Side-chain replacements in a minibinder against a PHP domain protein

The target is a PHP domain-containing protein from the TACK group of archaea. Its site consists of a helix bearing both lysines and leucines, a neighbouring β-strand and the adjoining loops.

Target sequence: MKLKIDLHVHTNHSDGTGSIKEVLITAYKKGLNGVAITDHETTNGFFEAKDYAKKLNLIVIPGFELKTDTGHILALGVKWNPWGERRAIYEEAIEWLRGECGISIIAHPATKIHGINRWIEKKPDAIEAINSNYPSKFMLKRGLKMALKVNVPLTAGSDAHQPECVGNAYTIIDAEGDNVEEILEALRVGRVEIAGRLSSIKSRISIAFKQILYYDGIRGKIA

Starting binder sequence: MEIKMDADGMTLDQRIKLFQFFDVIDQYDPDADFTIEVIKENGKYTAYLFDEYGKLLKEVPLN

A model of the two together, with the target as the first chain:
Amino acid sequence: MKLKIDLHVHTNHSDGTGSIKEVLITAYKKGLNGVAITDHETTNGFFEAKDYAKKLNLIVIPGFELKTDTGHILALGVKWNPWGERRAIYEEAIEWLRGECGISIIAHPATKIHGINRWIEKKPDAIEAINSNYPSKFMLKRGLKMALKVNVPLTAGSDAHQPECVGNAYTIIDAEGDNVEEILEALRVGRVEIAGRLSSIKSRISIAFKQILYYDGIRGKIA
Amino acid sequence: MEIKMDADGMTLDQRIKLFQFFDVIDQYDPDADFTIEVIKENGKYTAYLFDEYGKLLKEVPLN
Repeated sequence: MKLKIDLHVHTNHSDGTGSIKEVLITAYKKGLNGVAITDHETTNGFFEAKDYAKKLNLIVIPGFELKTDTGHILALGVKWNPWGERRAIYEEAIEWLRGECGISIIAHPATKIHGINRWIEKKPDAIEAINSNYPSKFMLKRGLKMALKVNVPLTAGSDAHQPECVGNAYTIIDAEGDNVEEILEALRVGRVEIAGRLSSIKSRISIAFKQILYYDGIRGKIA
Repeated sequence: MEIKMDADGMTLDQRIKLFQFFDVIDQYDPDADFTIEVIKENGKYTAYLFDEYGKLLKEVPLN
């Protein structure tokens, strides 16, 4: 069965502006079959989302966005983060996800171009070829070209930080069924089509300003 | 720029040709709102570049 899933979404559980309900309602209205809620370093968005998603007949894949020394990865199919707020070593994160029967996806590879040799040496399960939150068409193209070189299954995700950006990119996963394990297995074997576009330039500028304020607020007072 | 891509079963050689296709796009107006489609038919992949009006600008087999 072909399932349209936005694999890269942030909520107010980290640096996104949308509530879980706003994100899920947008996914429903845009005709998605599901989302992965991939807030920074936390799986709390999944636990808030799961019951409301059932009411909308939406799949929610558990996971989070993990910071590593080669950039970010999407850790899918897992319900906790053993690193907390610490930066993971990339190769250790890949092995941990493998042991948890989860899936690792290199996120927005063009933001950390020097990581590509480590990604080729220790392959992730997949790599994000389309991300709607790149700052320019040039960066989107660079990320897609880097993804083609790593030679693993390709994904697409919006990297939405505002609810209206949910579904601006998505992965069509040809799974044997609609449970998370079947979906992740279809991803591992590359039974995918990908689609997307950059979010509006207004939205991308707005997200950048909000991310600056979010991280400054976490660190406390402006210096 | 909108991208739609069937990547299921794409070989490394086909990925290299698709990589080169994105270099071809650099020869066109970067401000234009292109659509890029990669379509699989009978185990063969073809990359298409369309302008904002749906006019085919380039067609490149990846096999």

The binder has 63 residues, so any higher residue number belongs to the target. Its first strand pairs with the target strand running from Val192 to Gly196, and its first helix lies against the target helix running from Lys137 to Lys149. All structures and outcomes here come from a prediction model, and real binding may differ. The starting design serves as the initial running best.

The first trial is M1A + D23R. Met1, at the binder's N-terminus, packs against Lys137, and Asp23, in its first helix, forms a salt bridge with Lys145. The variant scores far below the starting design, and the model cannot place it reliably. An arginine facing a lysine-rich helix probably turns attraction into repulsion, although the shortened terminal side chain may also contribute.

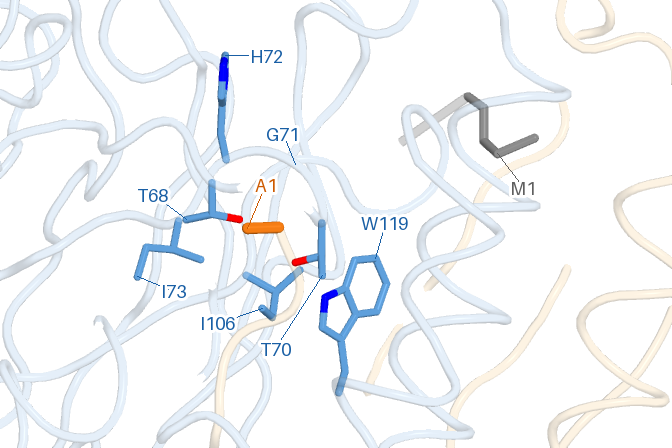
M1A, with the variant overlaid on the earlier pose near target Thr70, His72 and Trp119; old side chains are gray, new ones orange and target residues blue. The close-ups each come from a single predicted structure, whose polar contacts are dashed; the description keeps to bonds found in a majority of the models.

Trial 2, M1Q + P30Q, changes Met1 again, along with a loop proline that only grazes Lys137. Predicted binding is reduced. Gln1 still rests on Lys137 and Gln30 gains a hydrogen bond to Lys141, so the contacts do not explain the decline.

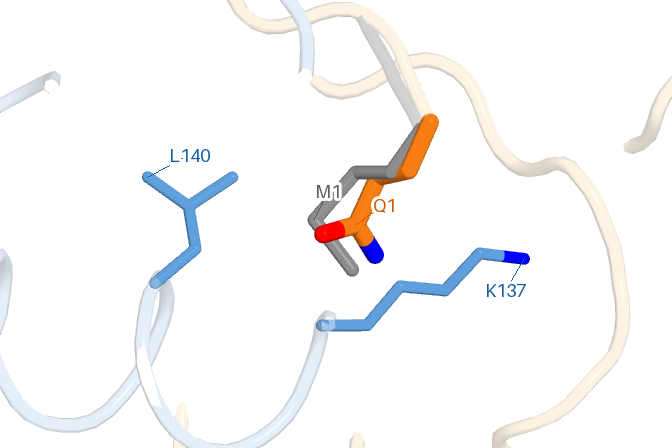
M1Q beside target Lys137 and Leu140.

In trial 3, D6H + L12F, the replaced residues are a strand aspartate lying against the similarly charged Glu193 and a helix leucine touching Asn151. Predicted affinity is essentially unchanged. His6 removes the charge conflict and Phe12 extends to Lys149, which suggests that neither feature limits the interface much.

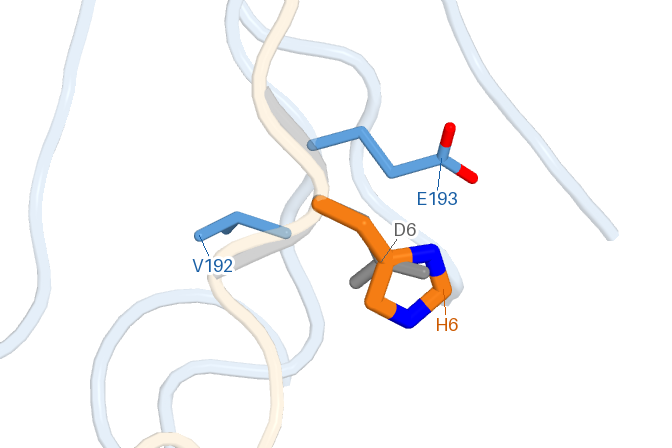
D6H beside target Val192 and Glu193.

Trial 4 introduces M5I + F22M. Met5 pairs its backbone with Ile194 and packs against Leu144 and Ile194, while Phe22 lies on Lys141, Leu144 and Lys145. The variant outperforms the starting design in silico and becomes the running best. Both new residues keep the same partners, and Met1 gains a contact with Leu140. Isoleucine may help by combining a preference for strands with a bulk similar to methionine's, but the two replacements cannot be credited separately.

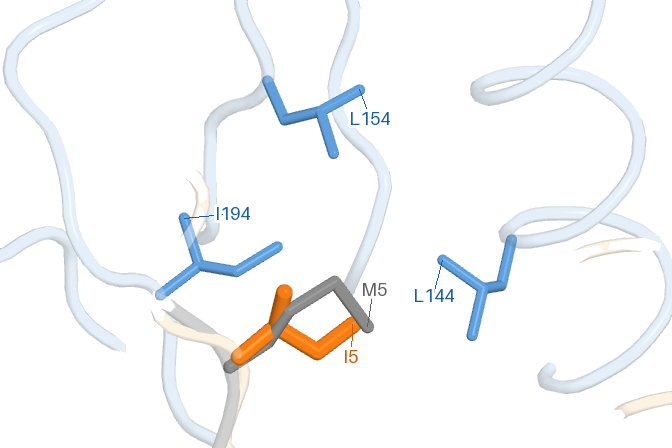
M5I among target Leu144, Leu154 and Ile194.

Trial 5 combines E2D + L18P + F19H. In the running best, Glu2 forms a salt bridge with Arg197, Leu18 touches Leu148, and Phe19 covers Lys145, Leu148 and Lys149. Predicted affinity decreases sharply. The binder adopts a different pose, in which Pro18 still meets Leu148 but Asp2 and His19 have no stable partners. Proline lacks the amide hydrogen a helix needs, so distortion of the binder helix is a plausible cause.

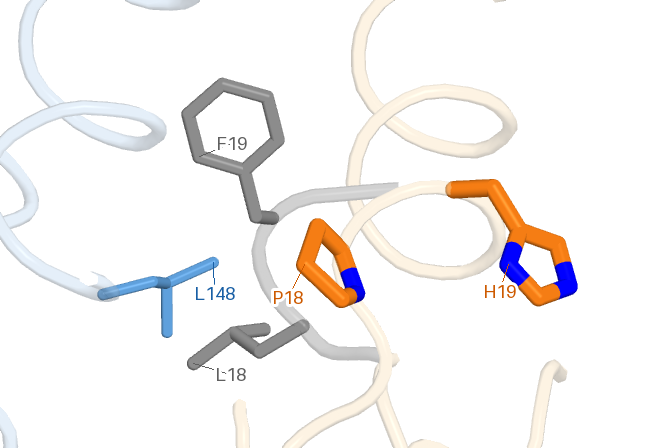
F19H and L18P near target Leu148, with the old binder overlaid on the new pose.

Trial 6, K4H + M22V, alters a strand lysine that lightly brushes Ile194 and Ala195, and the methionine lying on Lys141, Leu144 and Lys145. The result scores level with the running best. His4 hydrogen-bonds to Glu193 and Val22 retains the methionine's partners, though Ile3 loses Leu144. Position 22 apparently accepts a smaller hydrophobic side chain.

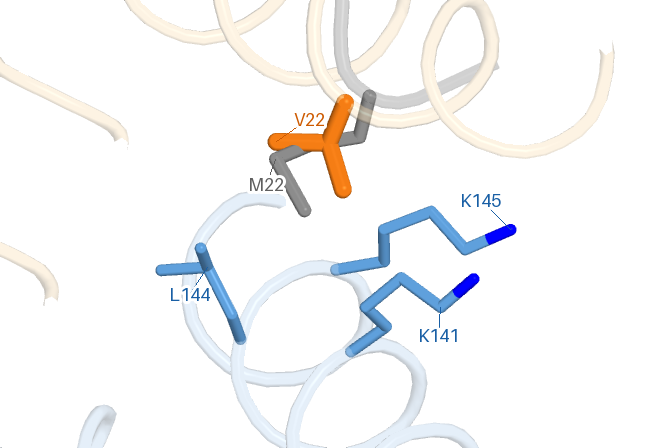
M22V facing target Lys141, Leu144 and Lys145.

In trial 7, I5V + L18E replaces the isoleucine against Leu144 and Ile194 and the leucine against Leu148. The pair is predicted to destabilize the complex severely, and no dependable pose emerges. Glutamate would put a charge against a nonpolar surface while valine would fill less space, and either could undermine the hydrophobic centre of the interface.

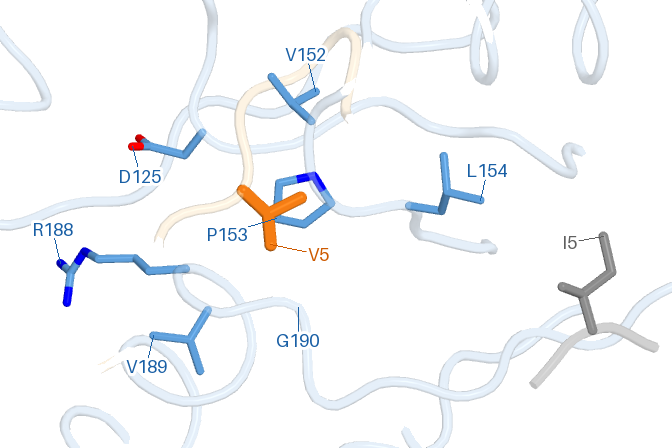
I5V, with the variant overlaid on the earlier pose near target Val152, Pro153, Leu154 and Val189.

Trial 8 makes L12S + L18T, at the helix leucines that contact Asn151 and Leu148, respectively. Predicted binding holds steady. Ser12 hydrogen-bonds to Asn151, and Thr18 still packs against Leu148, presumably through its methyl group. Neither position seems to require leucine, and a small, uncharged polar residue is tolerated at each.

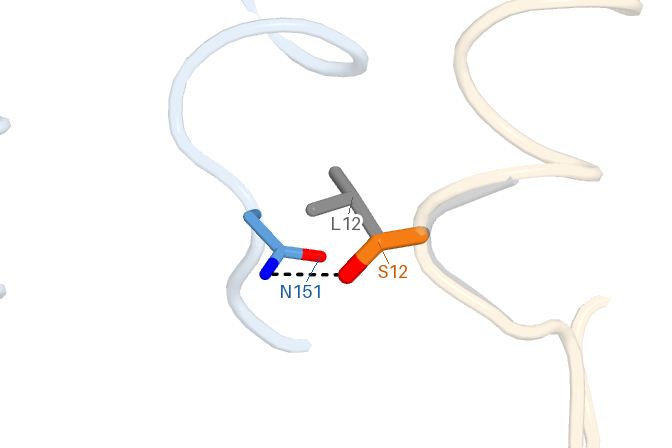
L12S next to target Asn151.

Trial 9 is I5L + D6E + G9N. Ile5 contacts Leu144 and Ile194, Asp6 lies against Glu193, and the loop residue Gly9 scarcely reaches Gly190. This design underperforms the running best in silico. Leu5 keeps Ile194 but loses Leu144, Glu6 stays against Glu193, and Asn9 touches Gly190 and hydrogen-bonds to the backbone of Val189. Ala7 also loses its backbone hydrogen bond to Val192, so the new loop contacts may come at the expense of strand pairing.

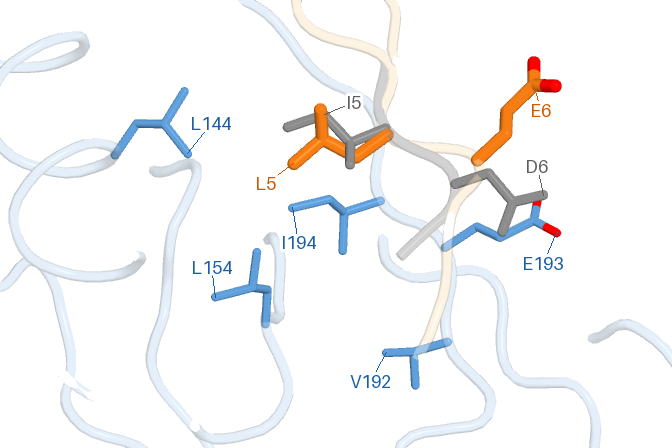
I5L and D6E near target Leu144, Leu154, Glu193 and Ile194.

Trial 10, K4W + G9D, concerns two marginal contacts, those of Lys4 with Ile194 and Ala195 and of Gly9 with Gly190. Predicted affinity decreases. Trp4 settles on Ala195 and Asp9 remains peripheral, while Ile3 loses Leu144 and Asp8 loses Arg191. As in the previous trial, the loop may be less well seated without the backbone freedom of glycine, although the tryptophan could also be responsible.

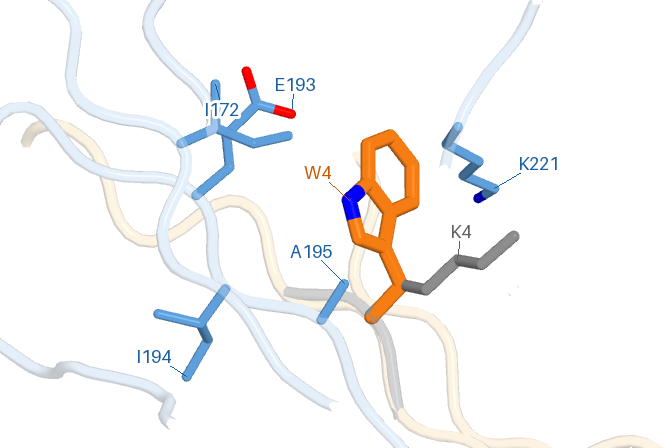
K4W near target Ile172, Glu193, Ile194 and Ala195.

Trial 11 applies D6E + L12D + D33A to the aspartate beside Glu193, the leucine on Asn151 and a loop aspartate at the fringe of Lys137. The variant scores well below the running best. Glu6 remains close to the like charge of Glu193, Asp12 hydrogen-bonds to Asn151, Ala33 makes no lasting contact, and Asp31 loses its backbone hydrogen bond to Lys137. Less favorable electrostatics may contribute, but these modest changes do not account for so large a drop.

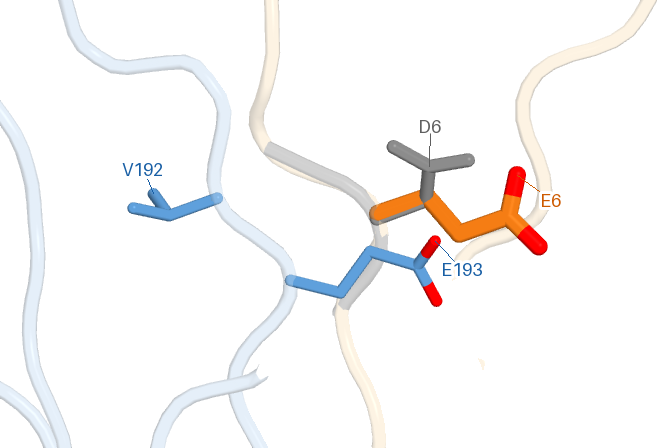
D6E beside target Val192 and Glu193.

In trial 12, D8N + F19L, the original aspartate packs on Arg191 and pairs its backbone with Val192 while sitting near the negative Asp174. Phe19 spans Lys145, Leu148 and Lys149. Predicted binding is about the same. Asn8 keeps the packing and pairing without the repulsion, and Leu19 reaches the same partners as phenylalanine, so an aromatic ring appears dispensable there.

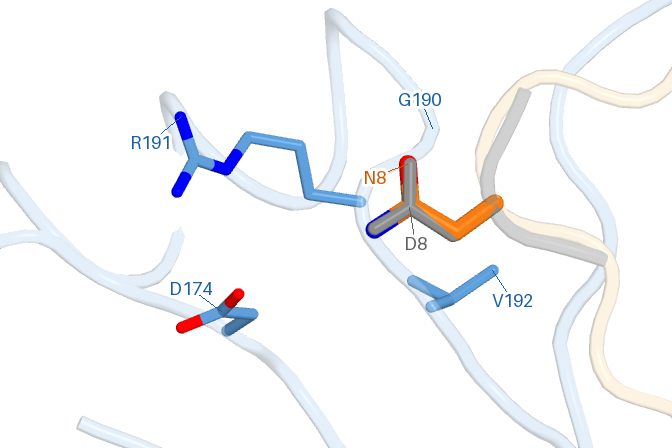
D8N among target Asp174, Gly190, Arg191 and Val192.

Trial 13 brings together I5F + R15V + L18I. Ile5 lies on Leu144 and Ile194, and Leu18 on Leu148. Arg15, in the first helix, packs against Leu148, Asn151 and Leu154 and hydrogen-bonds to the backbone of Val152. Predicted binding is greatly reduced, with no trustworthy placement of the binder. Valine can reproduce neither the reach nor the hydrogen bonding of arginine, and phenylalanine may be too bulky for position 5.

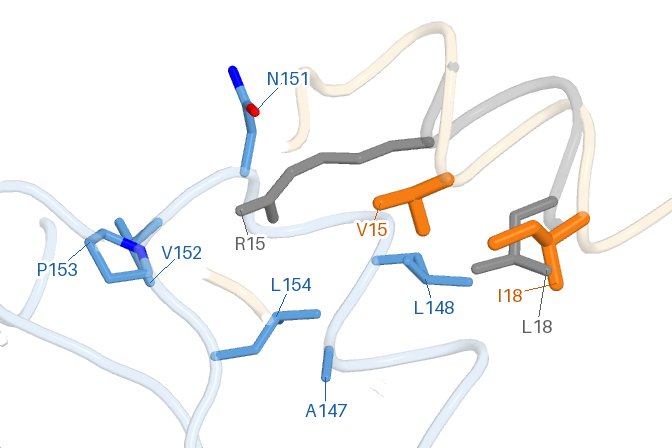
R15V and L18I, with the variant overlaid on the earlier pose near target Leu148, Asn151, Val152 and Leu154.

Trial 14 is F19A + D23Y + A32W. Phe19 covers Lys145, Leu148 and Lys149, Asp23 forms its salt bridge with Lys145, and the backbone of the loop residue Ala32 hydrogen-bonds to Lys137. The combination is predicted to stabilize the complex, and it becomes the running best. Ala19 touches only Leu148, while Tyr23 packs on Lys145 and Lys149 and hydrogen-bonds to the latter. Trp32 lies against Lys141 and forms a backbone hydrogen bond with it. Asp26 switches its salt bridge from Lys141 to Lys145, and Ile5 loses Leu144. Aromatic rings suit the long aliphatic stems of lysines, and alanine may make room for the tyrosine, though the individual contributions are unresolved.

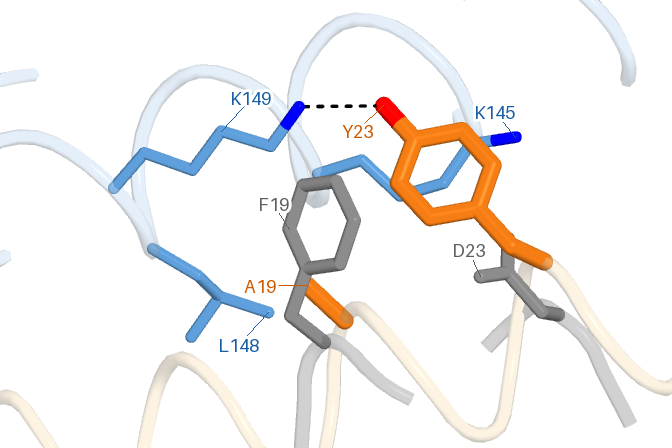
F19A and D23Y facing target Lys145, Leu148 and Lys149.

Trial 15 introduces E2V + A7L + G9P. Glu2 now packs against Arg197, Ala7 pairs its backbone with Val192, and Gly9 lies at the edge of Gly190. The variant falls far below the running best in silico and yields no reliable pose. A bulkier residue at position 7 and a rigid proline at position 9 could disturb the loop that completes the strand pairing.

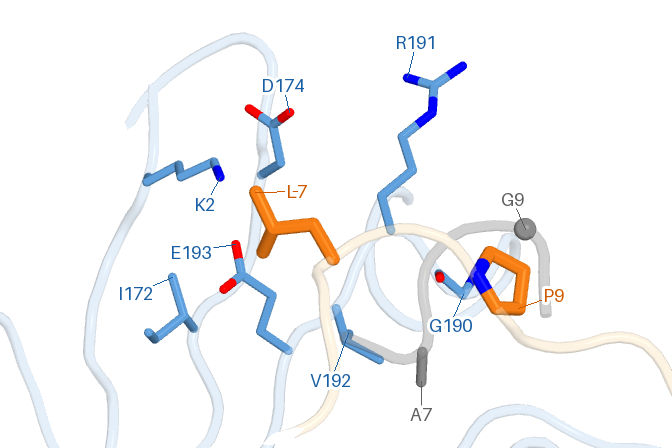
A7L and G9P, with the variant overlaid on the earlier pose near target Gly190, Arg191, Val192 and Glu193.

In trial 16, I5W + L18F replaces the residues against Ile194 and Leu148. Predicted affinity decreases steeply, and the position of the binder becomes uncertain. Two large rings probably overfill the space between the binder and this hydrophobic patch.

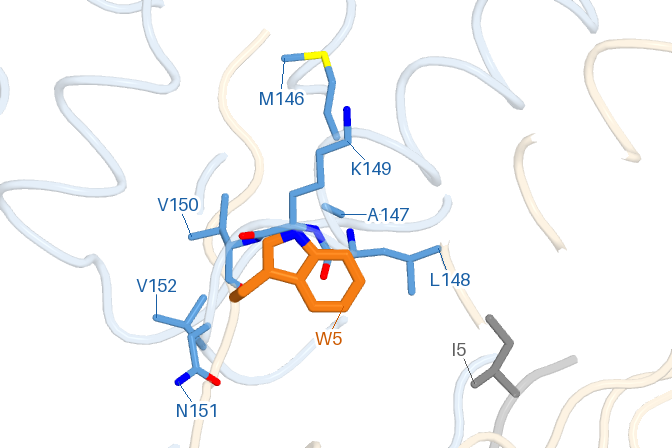
I5W, with the variant overlaid on the earlier pose near target Ala147, Leu148, Lys149 and Val152.

Trial 17 makes R15Y + Y23E. Arg15 now packs on Leu148 and Leu154 and hydrogen-bonds to the backbones of Val150 and Val152, while Tyr23 engages Lys145 and Lys149. The design scores below the running best. Tyr15 preserves the packing but not the hydrogen bonds, and Glu23 forms a salt bridge with Lys145 but gives up Lys149. The salt bridge apparently does not offset the combined losses.

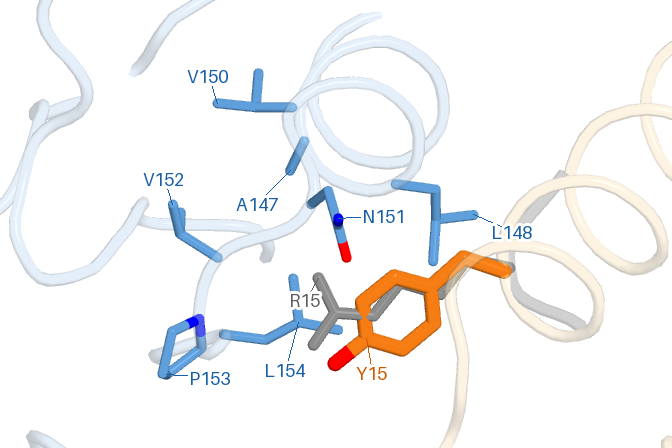
R15Y near target Leu148, Val150, Val152 and Leu154.

Trial 18 is K4H + L12Q + R15Q. Lys4 rests on Ala195, Leu12 on Lys149 and Asn151, and Arg15 on Leu148 and Leu154, with its hydrogen bonds to the target backbone. Predicted binding is reduced. His4 and Gln12 hydrogen-bond to Glu193 and Asn151, respectively, but Gln15 keeps only Leu148, and Trp32 loses Lys141. Since His4 and other residues at position 12 are tolerated in earlier trials, the loss of arginine is the likeliest cause.

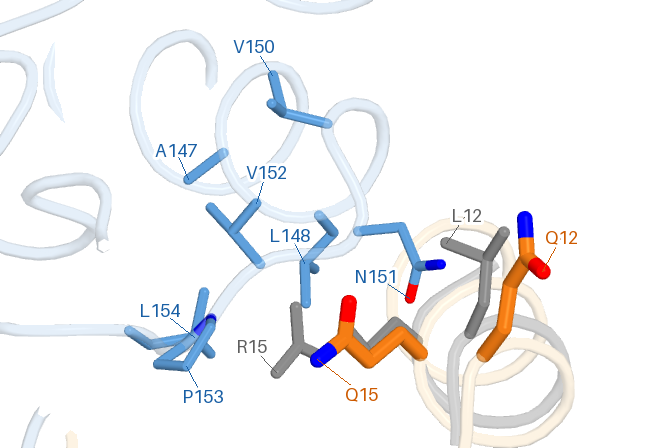
R15Q and L12Q near target Leu148, Val150, Asn151, Val152 and Leu154.

The best design overall is that of trial 14, which carries M5I + F19A + F22M + D23Y + A32W. It scores far above the starting design, and its interface is predicted with confidence.

Final binder sequence: MEIKIDADGMTLDQRIKLAQFMYVIDQYDPDWDFTIEVIKENGKYTAYLFDEYGKLLKEVPLN

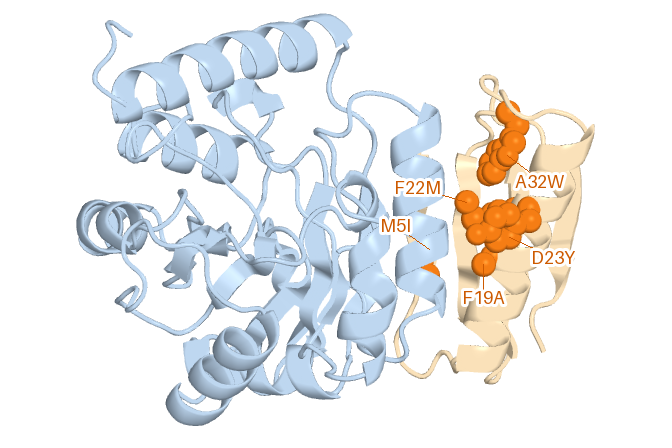
The final complex, with the target in pale blue, the binder in pale orange and side chains that differ from the start as orange spheres.

The predictions favor a binder that pairs with the target strand while covering the adjacent helix, although every trial combines replacements and so the preferences at single positions remain inferences. Binder positions 3, 5, 7 and 8 supply the backbone pairing with Gly196, Ile194 and Val192. Ile3 packs against Ile130, Leu140 and Leu144, and position 5 favors isoleucine, since designs with valine, leucine, phenylalanine or tryptophan there all fare worse. The following loop does best with Ala7 and Gly9 retained.

On the binder helix, the model favors arginine at position 15, where it can both pack on leucines and donate hydrogen bonds to the target backbone. Position 18 suits a modest, uncharged side chain against Leu148, and position 22 a hydrophobic one against Leu144. The target's lysines are best met by Tyr23 and Trp32, accompanied by a small Ala19 and by Asp26 for a salt bridge. Position 12 is comparatively permissive, and removing the like charges at positions 6 and 8 brings no evident gain. The predictions argue against proline within the helix or at position 9, charge or large rings in the hydrophobic centre, and added positive charge facing the lysines.